# Fitting a minibinder to a UTRA domain

The binder covers a surface made mostly of β-strands on a UTRA domain-containing protein from *Enterococcus faecium*. A patch of aromatic and aliphatic side chains lies beside the target's last strand, with polar groups around the rim. The 84-residue starting design lays its first helix across the patch and pairs its second strand with that last strand.

Target sequence: LTPTSIVLERKIIPATEGMAKKLDIAQGDDVLYIQRKRMADNIPIMLENNYFSYERYSFLMEEELTDSLYEVLKVQGTLAINPGETALEIVTADDQIAKIMEVAVGTPFFFMDTLINDQNNIPIHVGNQYYLGEVYRFYL

Starting binder: SKREKIMKIAKALLAIVSAVDNGMLPGFDTDSFHKIMRENGGSVNENGEITITKESLRKVLEELKEKYPDSGQVEYSLSLLDEI

Predicted structure:
């Protein structure tokens, strides 16, 4: 069973104040927004939203992002080895998430906020991931 | 509390799942991750459903630390388990 990614959105948006601080760019600077849905055997299992400095990562516009994004980054000399602070919440699907992930409104997800820095601790991207909650069982 | 411990285990697991999904561990893919999970007492069924204990996750992360000693993602996940 080999998961694949489907690119749902790839567009340029202006940096919000929060994005700018996290990406170390100016508010209003171009941000490359990439949304991907990960499929396991035609079942959506994860939705990710990633926000990159467009100035540094514009080459991602020309890439087919159905495989590992970070292999593309590695070829261009960027190593995603330094995580920033990670936040985890439990959220429930609204109408939009429910439609994208093919689940009922109210379905629980793990929602994870991330910041990933390169080998020089310069930000690569901020983002979030929605992981279908029923896929995970934890025991102490 | 038990809930707080479960959420830290979840955070540690999902941080590594995110790293694997994003290719941050070179040469280590989802199939490799599922294999190392099974070898260390976790399980992954045909629908991709994961079951894991704190002890099993720690063993997985320790093996990943040996393979990827410079990975901040592996270190971060281990640090979360150390808080339990």
């Amino acid at each position: 069973l080999t998961p694949t990614s489907i690119v749902l959105e790839r567009k340029i948006i202006p940096a919000t104040e929060g994005m700018a601080k996290k990406l170390d760019i100016a508010q209003g600077d171009d941000v490359l927004y990439i949304q991907r849905k990960r499929m396991a055997d035609n079942i959506p299992i994860m939705l990710e939203n990633n926000y990159f400095s467009y100035e540094r990562y514009s080459f991602l516009m020309e890439e087919e992002l159905t495989d590992s994004l970070y292999e593309v980054l590695k070829v261009q000399g960027t190593l995603a080895i330094n995580p920033g602070e990670t936040a985890l919440e439990i959220v429930t699907a609204d109408d939009q998430i429910a439609k994208i992930m093919e689940v009922a409104v109210g379905t629980p997800f793990f929602f994870m906020d991330t910041l990933i820095n390169d080998q020089n601790n310069i930000p690569i991207h901020v983002g979030n991931q929605y992981y279908l909650g029923e896929v995970y069982r934890f025991y102490l | 509390s038990k809930r707080e411990k479960i959420m830290k285990i979840a955070k540690a697991l999902l941080a590594i799942v995110s790293a694997v999904d994003n290719g941050m561990l070179p040469g280590f893919d989802t199939d490799s991750f599922h294999k190392i999970m099974r070898e260390n007492g976790g399980s992954v069924n045909e629908n991709g459903e994961i079951t894991i204990t704190k002890e099993s996750l720690r063993k997985v992360l320790e093996e990943l630390k040996e393979k990827y000693p410079d990975s901040g993602q592996v270190e971060y996940s281990l640090s979360l388990l150390d808080e339990i």

Every structure and outcome here is computed, so each is a plausible prediction that no measurement has confirmed. Each mutant is made from, and compared with, the best design so far, called the incumbent.

## L14A, D21G and I50S

What happens when two side chains in helix 1 and one in strand 2 shrink? The mutant underperforms in silico and cannot be placed reliably on the target. In the incumbent, Leu14 rests on the target's central patch of Leu88, Phe110, Met112, Tyr131 and Tyr136, Asp21 forms a salt bridge with target Arg38, and Ile50 pairs with the last strand. Any of the changes could be responsible.

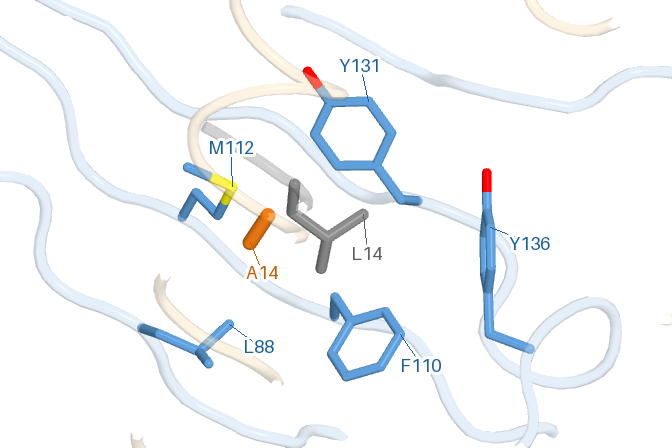
L14A beside target Leu88, Phe110 and Tyr136, with the old side chain gray, the new one orange and target residues blue. Each close-up shows one of several predicted models, with close polar atoms joined by dashes; the text counts only contacts that most of the models share.

## K11N, L14M and Y76F

How do asparagine and methionine in helix 1 fare alongside phenylalanine in helix 4? They are predicted to be tolerated, and the incumbent stays. Binder positions 11 and 76 lose their hydrogen bonds to the backbone of target Thr86, while Met14 keeps only the patch's aromatic residues. New hydrogen bonds to target Gln129 and Tyr131 may compensate.

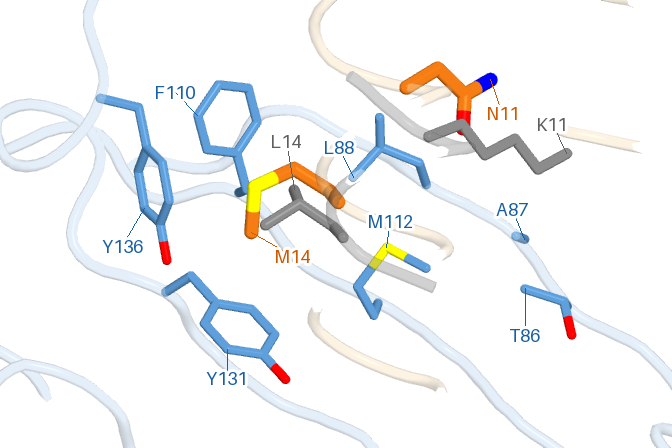
L14M and K11N with target Thr86, Leu88, Phe110 and Tyr131.

## K2R, L14H and T51V

What about arginine and histidine in helix 1, with valine in strand 2? The set is predicted to be damaging, and no dependable pose emerges. Binder Lys2 and Thr51 originally touch the target's C-terminal stretch. Placing polar His14 against the greasy patch is a plausible cause, though it is not tested alone.

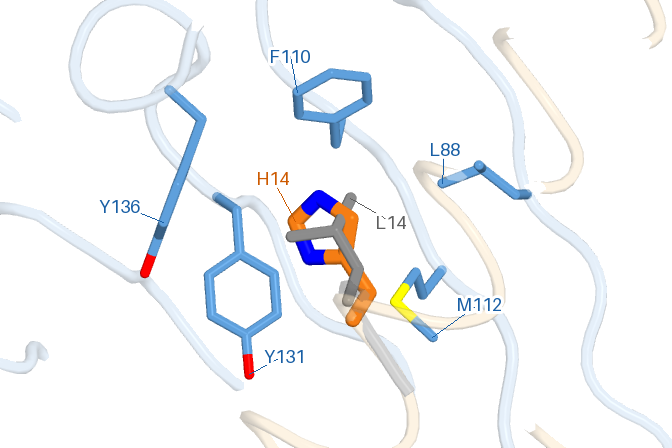
L14H among target Leu88, Phe110, Met112, Tyr131 and Tyr136.

## D21L, E49D and T53E

Does it matter where the acidic groups sit in helix 1 and strand 2? This rearrangement underperforms in silico, leaving the binder's position uncertain. Leucine cannot reproduce binder Asp21's salt bridge with target Arg38, which may be the cost. The strand changes, beside target Val135 and Tyr139, could also contribute.

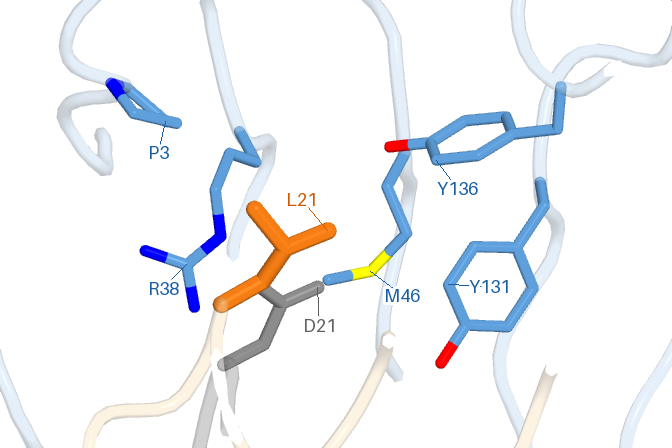
D21L with target Arg38, Met46, Tyr131 and Tyr136.

## K5R, D70E and Q73L

What follows from two charge-preserving changes and a leucine in helix 4? The mutant ties in silico and is not kept. Binder Leu73 trades glutamine's hydrogen bond to target Ala80 for packing and a backbone bond with Ile81. In helix 1, Arg5 largely lets go of target Leu140, while loop residue Glu70 stays marginal. Gains and losses may cancel.

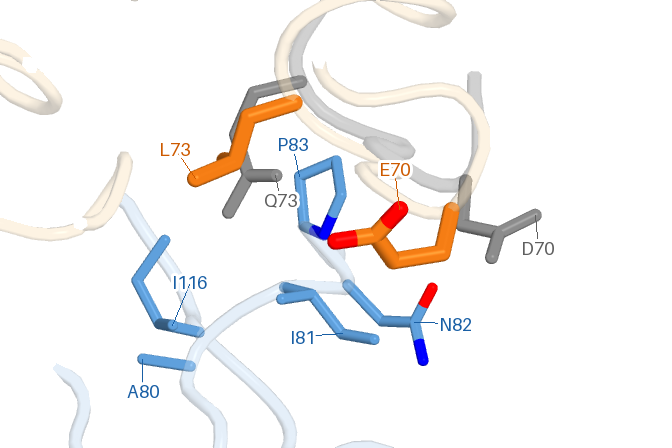
Q73L and D70E near target Ala80, Ile81 and Pro83.

## L14F and D21E

How does helix 1 fare with an aromatic ring and a longer acid? The mutant outperforms in silico and becomes the incumbent. Binder Phe14 keeps all of leucine's partners and adds target Phe138, suggesting that a flat ring fills this aromatic patch more fully. The pose shifts too: binder Glu21 hydrogen-bonds to target Tyr136 in place of the salt bridge, and binder Asn22 bonds to target Arg38 and Tyr131. Neither change can claim sole credit.

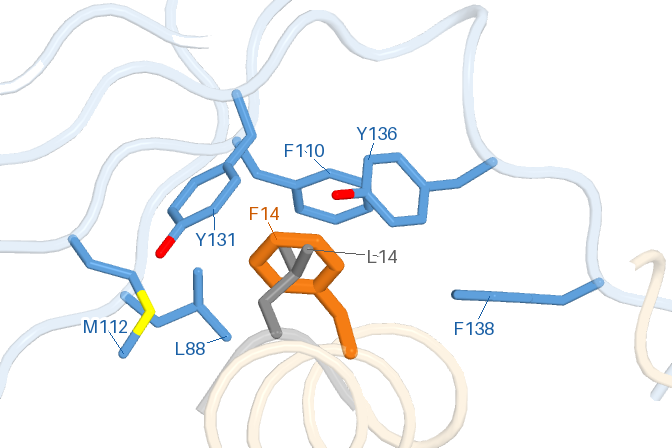
L14F among target Leu88, Phe110, Tyr131, Tyr136 and Phe138.

## M24F and I52V

What if a loop gains a ring while strand 2 loses a methyl group? The pair is predicted to be damaging. Binder Met24 touches target Tyr70 and Ile116, whereas Phe24 reaches only Tyr70, and binder Val52 keeps the backbone bond to target Tyr139. The ring may fit awkwardly, but these small differences leave the cause open.

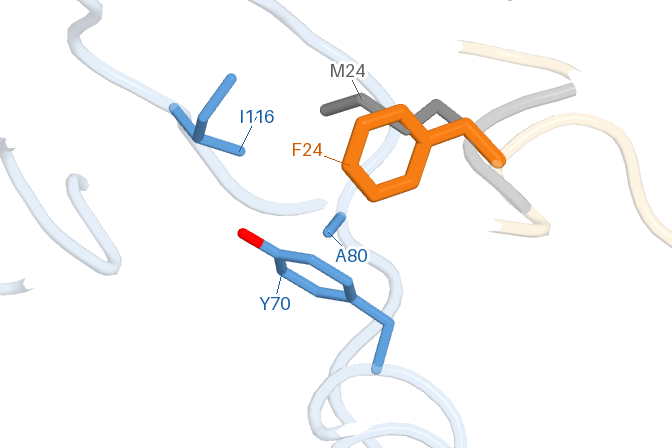
M24F near target Tyr70, Ala80 and Ile116.

## F14I and N22A

How does helix 1 take isoleucine and alanine? The mutant underperforms badly in silico, with no trustworthy placement. The binder gives up both its central ring and the Asn22 amide that bonds to target Arg38 and Tyr131. Isoleucine branches close to the backbone and probably covers the patch poorly.

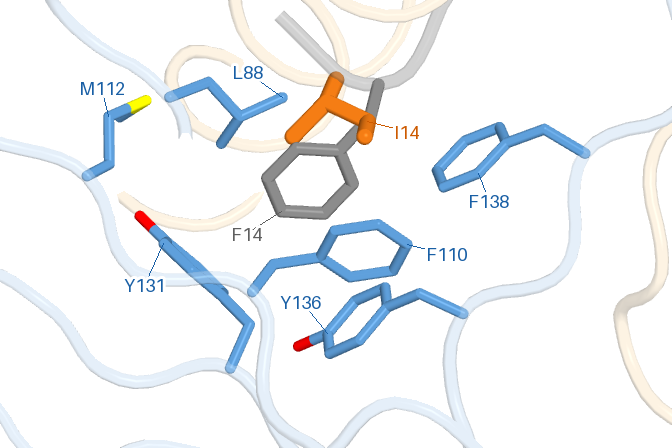
F14I with target Leu88, Phe110, Met112 and Phe138.

## F14I, E49P and I50S

And if that isoleucine comes with proline and serine in strand 2? The combination is predicted to be severely damaging, and its pose is unresolved. In the incumbent, Glu49 lies against target Arg137 and Ile50 against target Phe138. Proline tends to disrupt strands and serine offers little hydrophobic surface, so both may compound the loss of the ring.

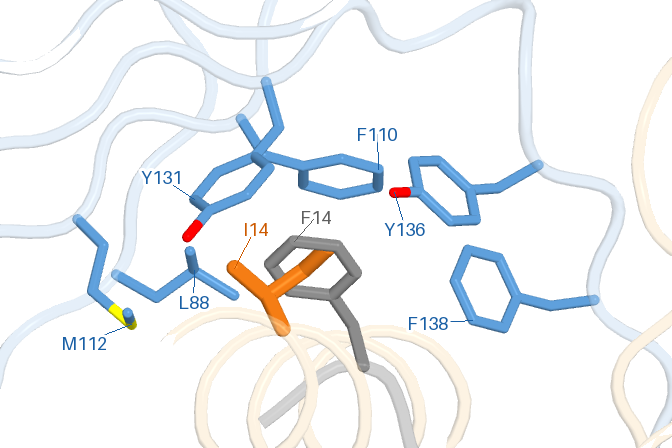
F14I with target Tyr131, Tyr136 and Phe138.

## F14Y and L80K

What do a hydroxyl on the central ring and a lysine in helix 4 bring? Heavy damage is predicted, with no credible docking arrangement. Burying the hydroxyl of binder Tyr14 may be costly. Binder Leu80 has no consistent target contact, so a charge there might instead disturb the binder's own fold.

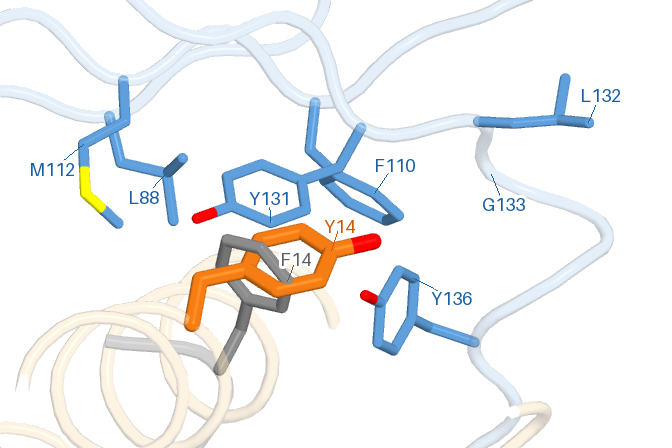
F14Y beside target Phe110, Tyr131, Leu132, Gly133 and Tyr136.

## M24A and Q73F

Suppose the loop side chain shrinks and helix 4 gains a ring? This is predicted to be advantageous, and both changes carry forward. Where binder Gln73 touches only target Pro83, Phe73 also covers Ala80, Ile81 and Ile116, a nonpolar surface suited to a ring. Binder Ala24 keeps target Tyr70 but releases Ile116, perhaps making room. The pose shifts again, and binder Glu21 now forms a salt bridge with target Arg38.

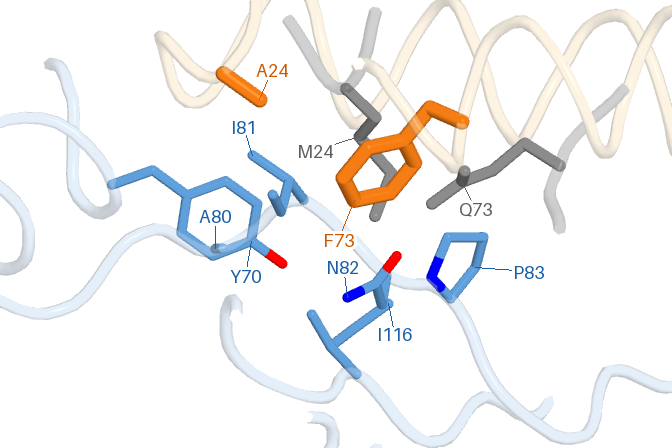
Q73F and M24A with target Tyr70, Ala80, Ile81, Pro83 and Ile116.

## I6S, F14Y and I50R

How do more polar side chains behave in helix 1 and strand 2? They underperform in silico. Binder Ser6 loses isoleucine's packing on target Phe138 and Tyr139, and binder Arg50 loses the backbone bonds to target Val135 and Arg137. In the shifted pose, binder Tyr14 bonds to the backbone of target Tyr136 but leaves Met112 and Tyr131. The new polar contacts apparently cannot repay these losses.

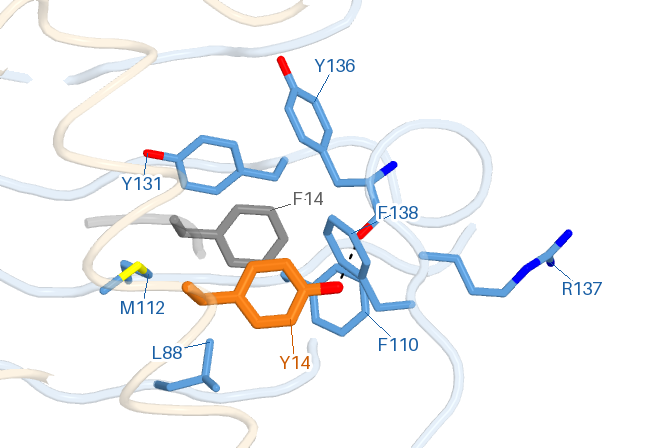
F14Y with target Leu88, Phe110, Tyr136 and Phe138.

## S18V, E21Q and A24Y

What comes of valine and glutamine in helix 1, plus tyrosine in the following loop? The mutant underperforms by a wide margin in silico. Binder Val18 gains packing on target Met112 and Tyr131, but neutral Gln21 forfeits the salt bridge, and binder Tyr24 sits on target Ala80 instead of Tyr70. The start of helix 1 also loses contacts, so the added bulk may be displacing the binder.

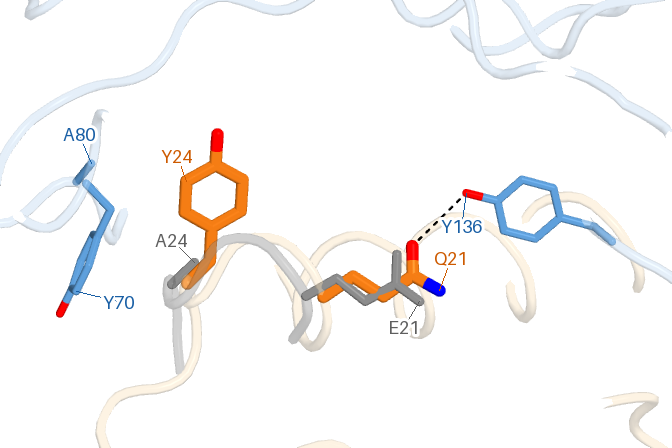
E21Q and A24Y near target Tyr70, Ala80 and Tyr136, with the old binder laid onto the new pose.

## I9L and K11H

Do leucine and histidine midway along helix 1 make a difference? They are predicted to be advantageous, giving a new incumbent. Binder His11 retains lysine's packing on target Thr86, Ala87 and Leu88 and adds a hydrogen bond to Thr86. Binder Leu9 keeps target Phe138 but drops Leu140. The new bond and leucine's preference for helices could both help.

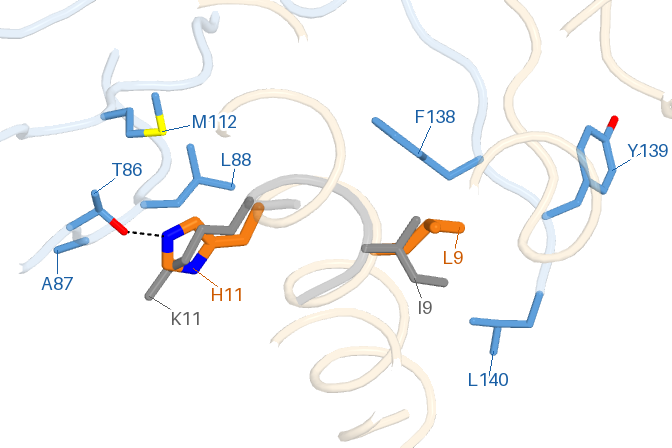
K11H and I9L with target Thr86, Leu88, Phe138 and Leu140.

## F14W and E21Q

What about a larger central ring together with a neutral amide in helix 1? The pair is predicted to be very damaging. Binder Trp14 holds most of the patch but misses target Phe138, and binder Gln21 touches target Arg38 without pairing charges. Both mutants containing E21Q fare very poorly, which hints that the charge matters, although neither isolates it.

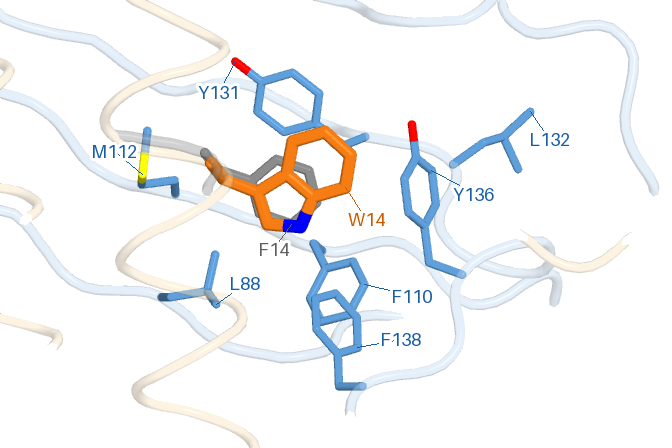
F14W among target Leu88, Phe110, Tyr131, Tyr136 and Phe138.

## P26D and I50V

How does the binder respond to an acid in the loop and valine in strand 2? It performs on a par with the incumbent in silico, so neither change is adopted. Binder Val50 preserves the strand pairing and the packing on target Tyr136. Binder Asp26 gains a salt bridge with target Lys74, possibly offset by repulsion from target Glu71.

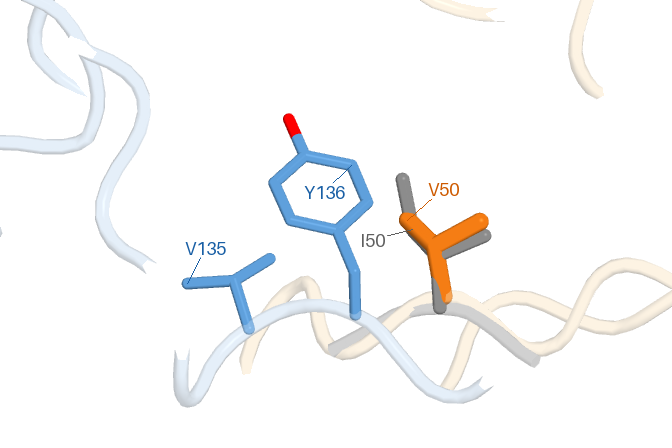
I50V beside target Val135 and Tyr136.

## L13Y and I52L

What if helix 1 takes a tyrosine and strand 2 a leucine? Both together are predicted to be tolerated, leaving the incumbent in place. Binder Tyr13 still lies on target Tyr136 and Phe138, and binder Leu52 maintains the backbone bonds to target Arg137 and Tyr139. Some packing is lost elsewhere, but the replacements seem to do the same jobs.

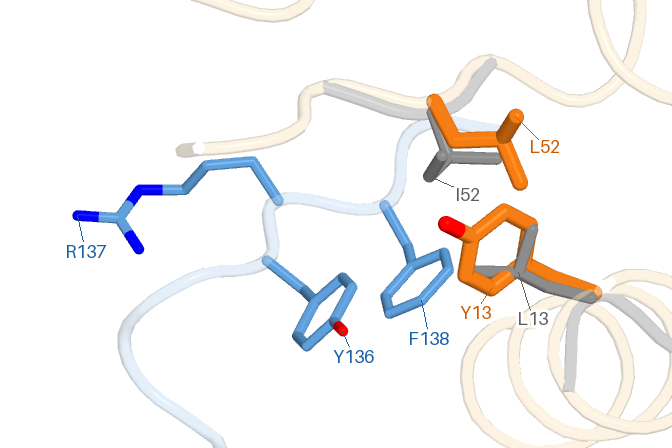
I52L and L13Y with target Tyr136, Arg137 and Phe138.

## H11Q, V17M and G72L

Where do glutamine and methionine in helix 1, with leucine in helix 4, lead? The mutant outperforms the incumbent in silico and replaces it. Binder Gln11 hydrogen-bonds to both the side chain and the backbone of target Thr86. Binder Met17 settles on target Tyr131 and Tyr136, where valine only grazes Tyr131. Binder Leu72 exchanges glycine's backbone bond with target Ile81 for packing on Asn82 and Pro83. All three may contribute.

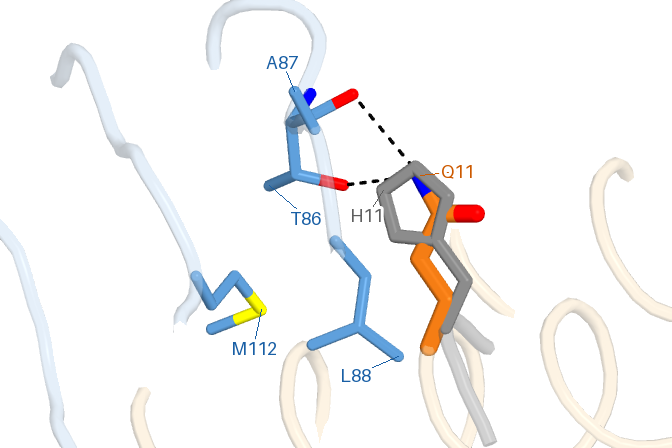
H11Q with target Thr86, Ala87, Leu88 and Met112.

## I6M and M7L

Does reshaping two neighbouring nonpolar side chains in helix 1 matter? The mutant draws level in silico and is set aside. Binder Met6 keeps target Phe138 and Leu140, while binder Leu7 holds target Ile90 and Phe110 but loses Leu88 and Glu89. Hydrophobic character may count for more than exact shape here.

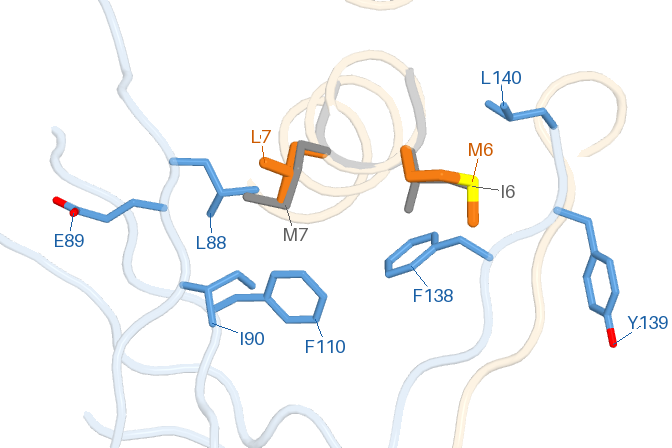
M7L and I6M with target Leu88, Ile90, Phe110, Phe138 and Leu140.

## The resulting design

The best design overall is the mutant that introduces H11Q, V17M and G72L. It far outperforms the starting binder in silico and differs from it by I9L, K11Q, L14F, V17M, D21E, M24A, G72L and Q73F.

Final binder: SKREKIMKLAQALFAIMSAVENGALPGFDTDSFHKIMRENGGSVNENGEITITKESLRKVLEELKEKYPDSLFVEYSLSLLDEI

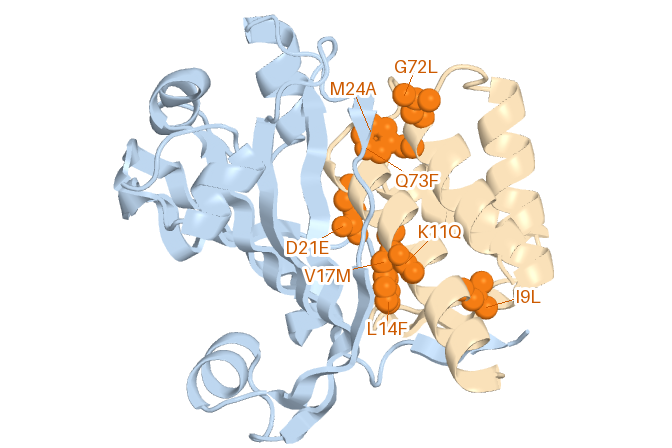
The final complex, with the target pale blue, the binder pale orange and side chains that differ from the start as orange spheres.

## What this target wants from a binder

The predictions favor a hydrophobic helix face centred on binder Phe14, which covers target Leu88, Phe110, Met112, Tyr131, Tyr136 and Phe138. Largely nonpolar side chains at binder positions 6, 7, 9, 13 and 17 extend that face. Alongside it, binder positions 50 and 52 pair through their backbones with the target's last strand and appear to suit aliphatic residues.

Around the rim, the favored binder offers a hydrogen-bonding side chain at 11 for target Thr86, an acid at 21 for target Arg38, and Leu72 and Phe73 around target Pro83, with a small residue at 24.

The predictions argue against alanine, isoleucine, histidine, tyrosine or tryptophan at binder position 14, an uncharged residue at 21, a ring at 24, and serine or arginine at 50. Because every mutant combines several changes, these preferences for individual positions remain inferences.